User: My target is a Chryseobacterium protein containing the C-terminal domain of the chromosomal replication initiator DnaA.

Target: MKSKCRIPRIVVKICNTLDVTTKEVRSQNRRQDYCDARKIISNVLKSEGLTYEHIGRILKRNHSTIVYNLKEYDFMINSNRNFQYKVSVIKQVLKNEKAAYT

Starting nanobody: EVKLVESGGGLVQPGGSLRLSCAASGFTFIDSYMGWYRQTPGKQRDLVADILGFSWTDYGDSVKGRFTISRDNTKNTVYLQMNSLKPEDTAVYYCARIDFGGDYIETYWGQGTQVTVSS

Backbone model:
């Protein structure tokens, strides 16, 4: 029981960049900015090789919701300019984060 | 059954290097959240480094730039490369698997390996 709760720092970084909290992202609230954050987080973690089930545990979602998020990511990145902008900012922030540790 | 076996500890002079290994079994390794912690007598275990997925790492402030965590998914093994060792790095080092349980974290520990840095 006494393990310190640790949300992966990459997830915290994405949330901070998008001006949402990890609590909001892990909630059932369907506000668009939370939904966008969930899609972006799902994509980043999947590209790191995490399974749908593990991503679901991080986001408090079942794996089928993660599959849906990734399909919606693919649609949105090709069709929605505001979403494209959010993703471009996230990619730059994550690139800078990795460079700080190399 | 989750099993984590640390190796590579020992006695080393200040400024020296060691590489710790943690052999893992009993769970799906490739997507696991793994880490290294250390403990001195009478204190809580402190984060040294952790790794999520292929490349997302984090470090305790006192070891940044000196220690590097890595993983080899083909060998189910996590490594900690420790360079520029100081007497303050003396501790028992534990491999950990970190598992999210909704609103809490469940941590599985190895038996630990002693690292001693002294002249």
């Amino acid at each position: 029981m006494k393990s310190k709760c640790r949300i992966p720092r990459i997830v915290v970084k994405i949330c901070n960049t998008l001006d949402v909290t990890t609590k909001e992202v892990r909630s059932q609230n369907r506000r668009q900015d939370y939904c966008d954050a969930r899609k972006i987080i799902s994509n980043v973690l999947k590209s790191e090789g995490l399974t749908y089930e593990h991503i679901g545990r991080i986001l408090k979602r079942n794996h089928s919701t993660i599959v849906y998020n990734l399909k919606e990511y693919d649609f949105m990145i090709n069709s929605n300019r505001n979403f494209q902008y959010k993703v471009s900012v996230i990619k730059q922030v994550l690139k800078n984060e990795k460079a700080a540790y190399t | 059954e989750v099993k984590l076996v640390e190796s590579g500890g020992g006695l080393v002079q200040p400024g020296g290097s060691l590489r710790l290994s943690c052999a893992a079994s009993g769970f799906t390794f490739i997507d696991s959240y793994m880490g290294w912690y250390r403990q001195t007598p009478g204190k809580q275990r402190d984060l040294v480094a952790d790794i999520l997925g292929f490349s997302w790492t984090d470090y305790g402030d006192s070891v940044k730039g000196r220690f590097t965590i890595s993983r080899d998914n083909t060998k189910n093994t996590v490594y900690l490369q420790m360079n520029s060792l100081k007497p303050e790095d003396t501790a028992v080092y534990y491999c950990a698997r970190i598992d999210f349980g909704g609103d809490y974290i469940e941590t599985y520990w190895g038996q630990g390996t002693q690292v001693t840095v002294s002249s």

What is the site like?

Model: It is largely basic, spanning the target's N-terminal strand and loop, M1 to P8, and helical surfaces around R9, I10, E48, H54 and R57. Numbering is sequential along each chain, without an antibody scheme. All structures and effects on binding here are computed estimates, not measurements. Each step is compared with the template, the best design so far.

User: Does W56N in CDR2 improve binding?

Model: No, predicted binding declines. W56 rests against target I10, L94, E97 and K98, whereas the asparagine variant cannot be placed reliably. This particular template may depend on that broad packing.

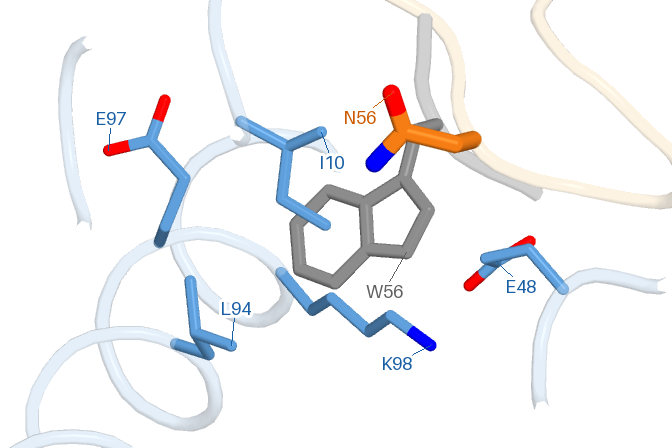
W56N near target I10, E48, L94, E97 and K98, with the old side chain gray, the new one orange and target residues blue. Here and below, any dashes link polar atoms that lie close in one sampled model; the description keeps to bonds found in a majority of the models.

User: Is I105T in CDR3 a favourable replacement?

Model: Yes, it is predicted to be favourable, and it enters the template. Isoleucine lies against target C5 and R6, with a backbone hydrogen bond to S3. Threonine keeps that bond, pairs backbones with S3 and bonds to the R6 backbone. Binder E106 also gains contact with target K2, and binder T107 pairs with target M1. A small polar residue seemingly helps this stretch align with the target's strand.

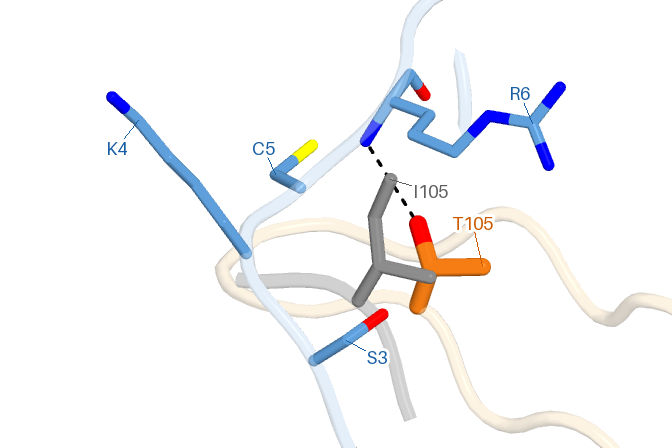
I105T beside target S3, K4, C5 and R6.

User: Is W56Y likely to harm binding?

Model: No, it is predicted to be neutral, so W56 stays. Tyrosine still touches target I10, E48 and K98 and adds V44, but loses L94, E97 and a hydrogen bond to E48. The smaller ring appears to be an adequate substitute.

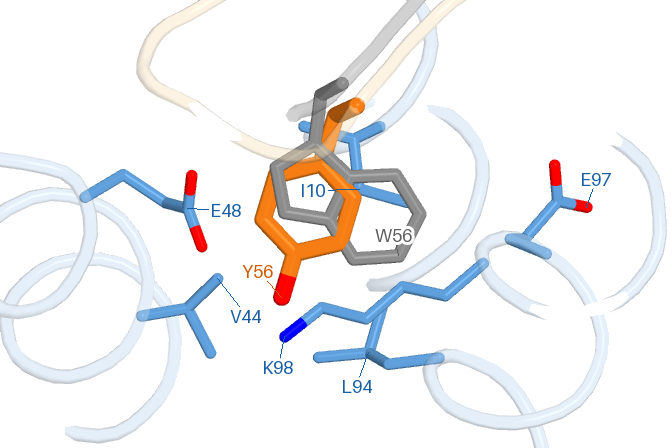
W56Y among target I10, V44, E48, L94, E97 and K98.

User: Is Y104F in CDR3 a gain or a loss?

Model: Neither, in the prediction, and Y104 stays. Tyrosine leans on target K2, while phenylalanine only grazes S3, K4 and C5. The hydroxyl seems dispensable.

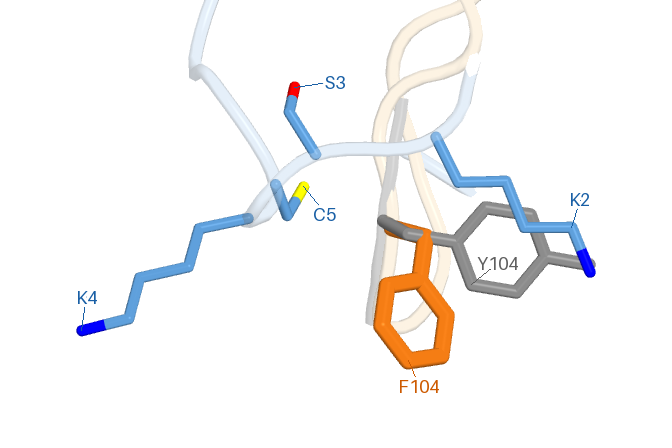
Y104F beside target K2, S3, K4 and C5.

User: How would D31T in CDR1 change the interaction?

Model: It is expected to weaken it. Aspartate sits against target T51 and H54, hydrogen bonding to both and to the T51 backbone. Threonine retains only its backbone bond to H54, probably because one hydroxyl cannot replace a carboxylate's two acceptor oxygens.

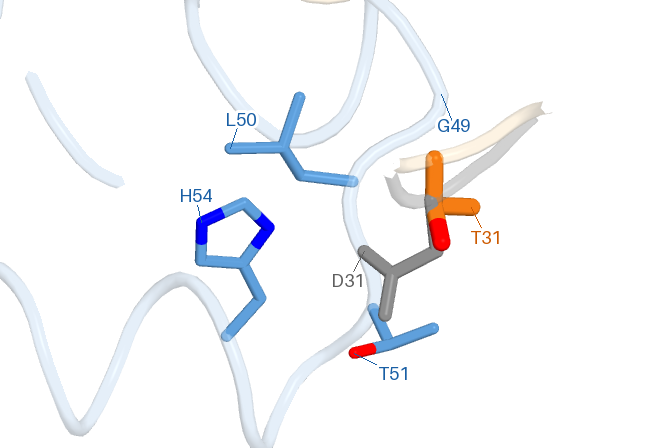
D31T near target G49, L50, T51 and H54.

User: Is the binder worse after L52I+F54M+T105F?

Model: Yes, it is predicted to bind far worse. In the template, L52 touches target P8 and L50, F54 touches target E48, and T105 bonds to target S3 and R6. The variant has no dependable placement. Phenylalanine might crowd the strand pairing, but no single replacement can be blamed.

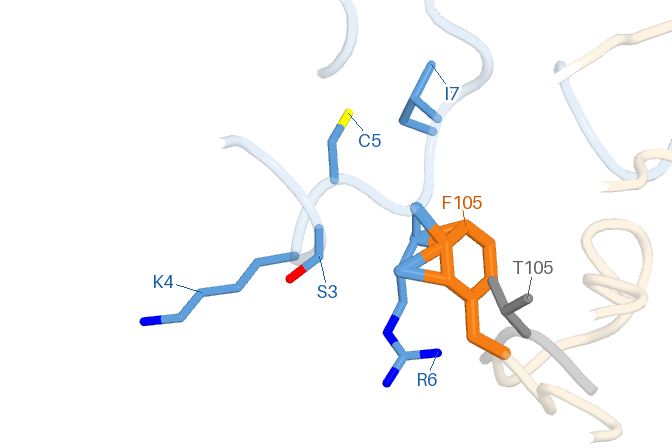
T105F beside target S3, K4, C5, R6 and I7.

User: Does G101S in CDR3 improve on the template?

Model: Yes, computed binding improves, and S101 is kept. Glycine skims target C5, R26 and R57, while serine has no lasting contact. Neighbouring binder F100 gains packing against target C5 and R57, although some hydrogen bonds elsewhere disappear. Serine may restrain the loop, but the contacts leave the cause open.

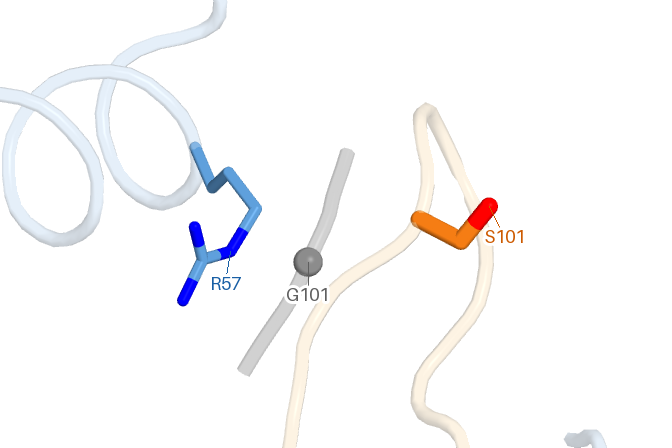
G101S near target R57.

User: Is G53D in CDR2 favourable?

Model: No, the prediction is strongly unfavourable. Glycine just brushes target E48 and L50, and with aspartate no convincing complex emerges. Crowding, repulsion from E48 or backbone strain could each contribute.

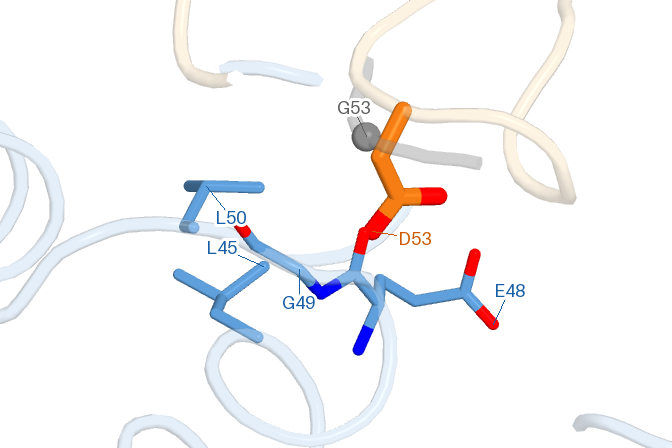
G53D laid onto the earlier design's pose, near target L45, E48, G49 and L50.

User: Is D31I+D99S+T105R likely to be harmful?

Model: Yes, it is predicted to be very harmful, leaving no reliable pose. The template's D31 bonds to target T51, its D99 forms a salt bridge with target R57, and its T105 pairs with target S3. Removing two acids and adding arginine plausibly suits this basic site poorly, though the effects cannot be separated.

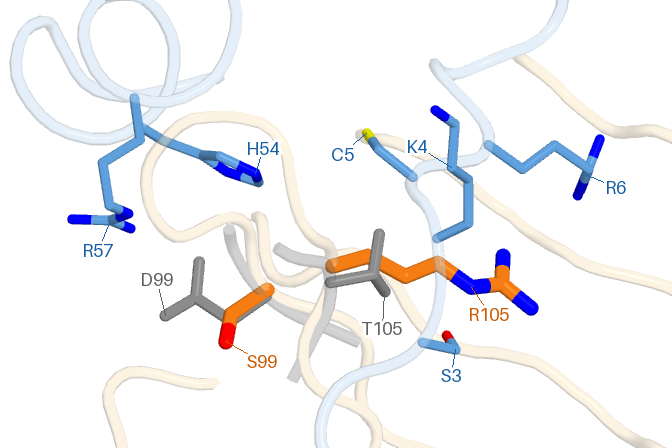
T105R and D99S with target S3, K4, C5, R6, H54 and R57.

User: Is D99Y in CDR3 a gain or a loss?

Model: A predicted gain, which joins the template. The salt bridge to target R57 gives way to tyrosine packing against the same residue. An aromatic ring can lie along arginine's flat, charged end, and it may cost less to strip of water than a carboxylate.

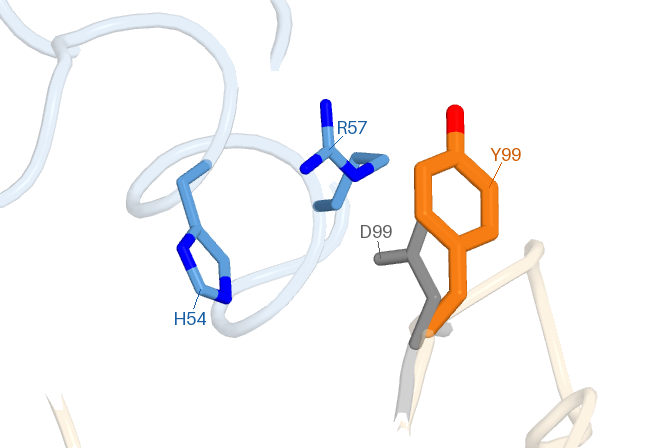
D99Y beside target H54 and R57.

User: How would F54K in CDR2 change the interaction?

Model: Little change is expected, so F54 stays. Both residues touch target E48 and pair with its backbone. Lysine adds a bond to the target S47 backbone, while binder D103 loses its pairing with target C5. The ring appears unnecessary here.

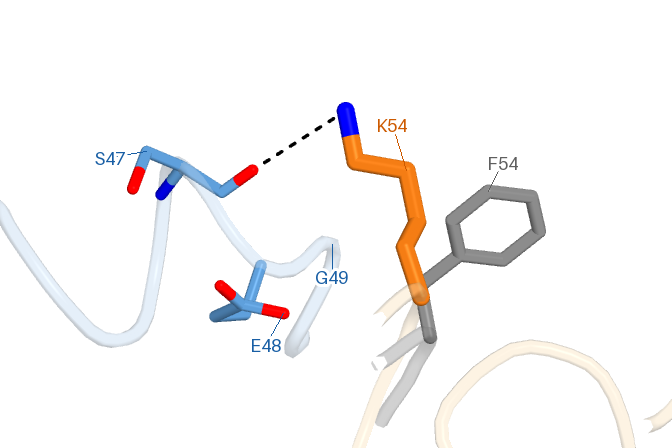
F54K beside target S47, E48 and G49.

User: Is the current template a worse binder after W56N?

Model: No, it is predicted to bind better, and N56 is adopted. Asparagine keeps contact with target I10 and E48 and bonds to E48 through its backbone, giving up tryptophan's reach to L94, E97 and K98. Those contacts do not explain the gain. The same replacement ranks worse in the starting design, so perhaps the intervening CDR3 replacements make the large ring dispensable.

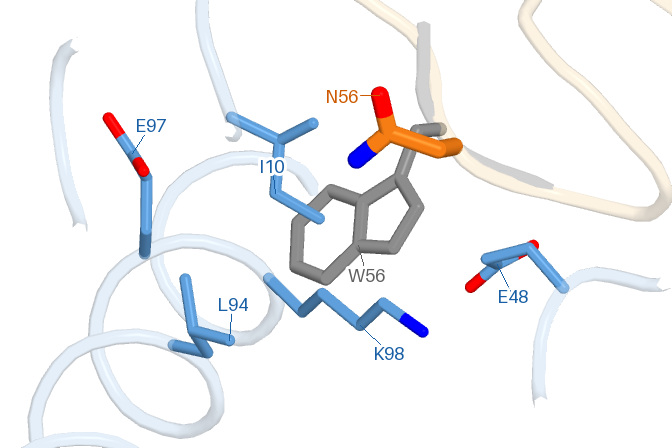
W56N among target I10, E48, L94, E97 and K98.

User: Does I30N+Y33Q+F54K improve binding?

Model: Yes, modelled binding improves, and all three carry forward. In CDR1, position 30 has no persistent contact either way, and Q33 gives up tyrosine's packing against target P8. K54 again reaches the target S47 backbone. Farther away, binder Y104 and T105 gain packing against target K2 and R6, respectively. F54K alone is neutral on an earlier template, so the credit belongs to the combination.

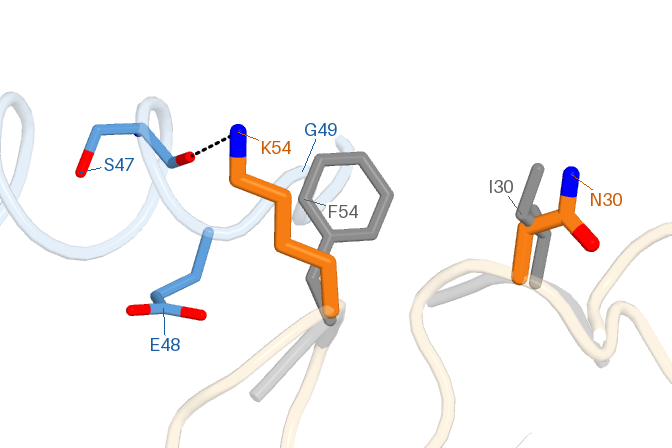
F54K and I30N, with target S47, E48 and G49.

User: Is T105I a favourable replacement?

Model: No, it is computed to be unfavourable. Isoleucine still touches target R6 but loses threonine's hydrogen bonds to S3 and R6. This agrees with the opposite replacement and suggests that the hydroxyl supports the strand pairing.

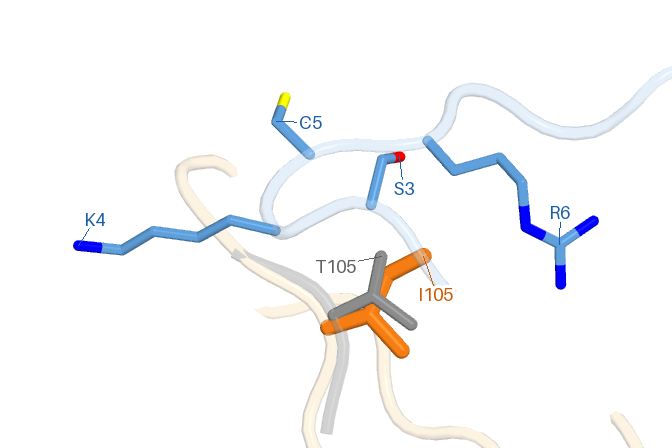
T105I beside target S3, K4, C5 and R6.

User: Is S55Y in CDR2 likely to harm binding?

Model: Yes, harm is predicted. Serine bonds to target E48 through both backbone and side chain, whereas tyrosine keeps only the backbone bond. Binder K54 also loses its bond to target S47. Tyrosine's hydroxyl probably lies too far out to stand in for serine's.

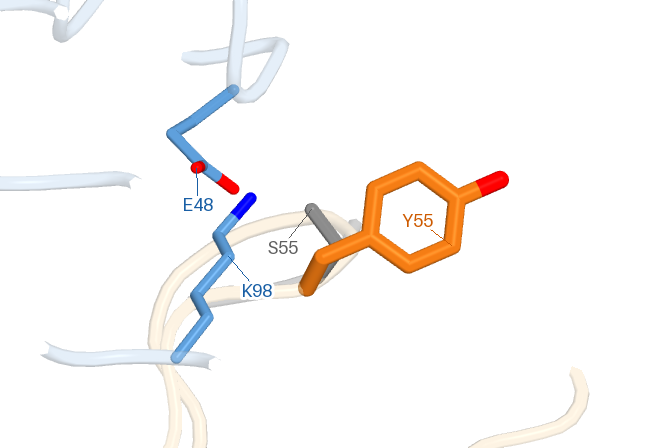
S55Y near target E48 and K98.

User: Is Y104L a gain or a loss?

Model: A predicted loss. Both side chains touch target K2, so the contacts offer no clear reason. Since phenylalanine is tolerated on an earlier template, a flat aromatic shape may matter.

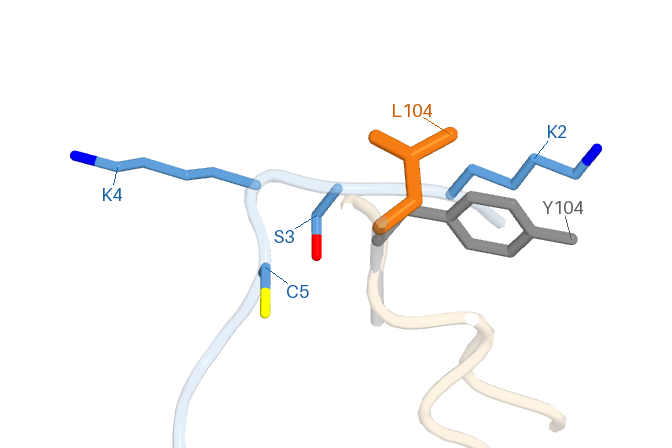
Y104L beside target K2, S3, K4 and C5.

User: How would D31E+S55F+Y104G change the interaction?

Model: It is expected to weaken it greatly. Binder E31 loses aspartate's side-chain bonds to target T51 and H54, F55 loses serine's hydroxyl bond to target E48, and G104 no longer reaches target K2. Binder K54 also loses contacts with target S47 and E48. Several patches suffer together, so each replacement's share is unknown.

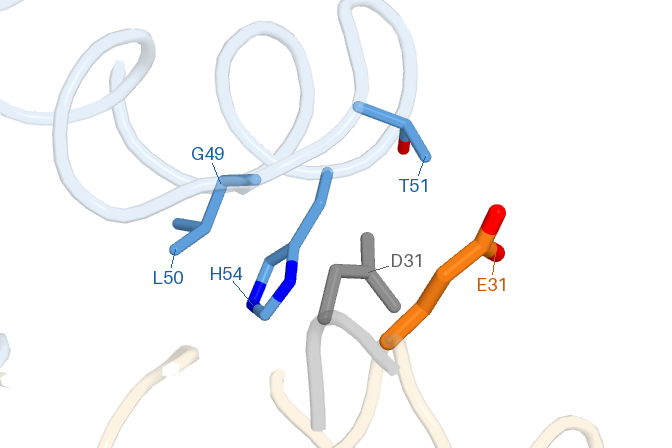
D31E near target G49, L50, T51 and H54.

User: Is the binder worse after N56S+Y59W+F100R?

Model: Yes, it is predicted to bind far worse, and it shifts on the target. Binder position 56 loses target I10 and E48, and position 59 loses target Y101. Binder F100 nestles among target C5, R6, I7, R57 and I58, whereas arginine lies against S47 instead. A positive charge may be unwelcome between those target arginines, but this step does not isolate it.

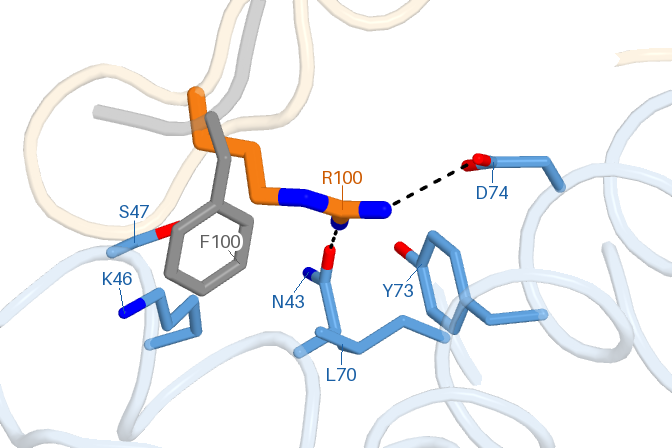
F100R with the old binder laid onto the new pose, near target N43, K46, S47, L70, Y73 and D74.

User: Does F100L improve binding?

Model: No, predicted binding is on a par, and F100 stays. Leucine keeps contact with target C5 and I7 and the backbone bond to R57, but loses packing against R6, R57 and I58. New hydrogen bonds from binder Y37 to target R6 and from binder D103 to target C5 may compensate.

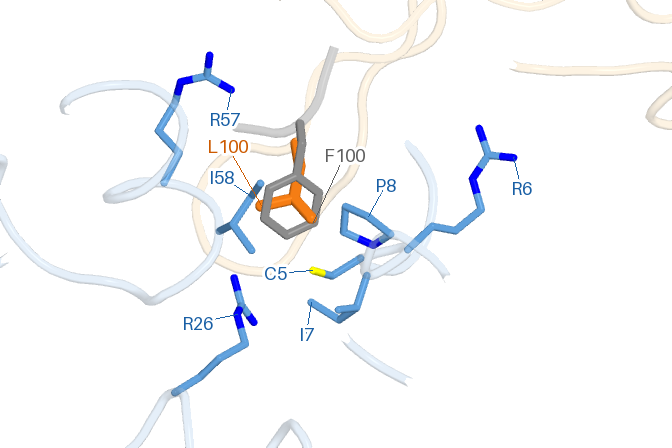
F100L among target C5, R6, I7, P8, R26, R57 and I58.

User: Which design ranks best overall?

Model: The template carrying I30N+Y33Q+F54K+W56N+D99Y+G101S+I105T. It is predicted to bind far better than the start, with a confidently modelled interface.

Its sequence: EVKLVESGGGLVQPGGSLRLSCAASGFTFNDSQMGWYRQTPGKQRDLVADILGKSNTDYGDSVKGRFTISRDNTKNTVYLQMNSLKPEDTAVYYCARIYFSGDYTETYWGQGTQVTVSS

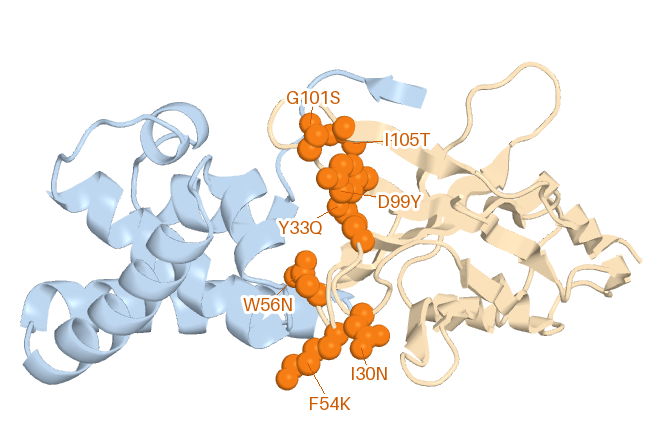
The final complex, with the target pale blue, the binder pale orange and side chains that differ from the start as orange spheres.

User: What does this target want from a binder?

Model: The predictions favour short polar side chains at the hydrogen-bonding anchors: D31 against target T51 and H54, S55 against target E48, and T105 along target S3 and R6. In CDR3, they favour tyrosine at 99 against target R57, phenylalanine or leucine at 100, serine over glycine at 101, and an aromatic ring at 104.

Binder position 54 pairs through its backbone and accepts phenylalanine or lysine. Position 56 depends on context, with asparagine preferred only in the template with the altered CDR3. Salt bridges from binder D58 to target R9 and from binder D103 to target K60 also line the interface, although no step tests them.

The predictions argue against aspartate at binder position 53, threonine at 31, tyrosine at 55, leucine at 104 and isoleucine at 105. Arginine at 100 and bulky residues at 105 also look risky, though that evidence comes only from combined replacements.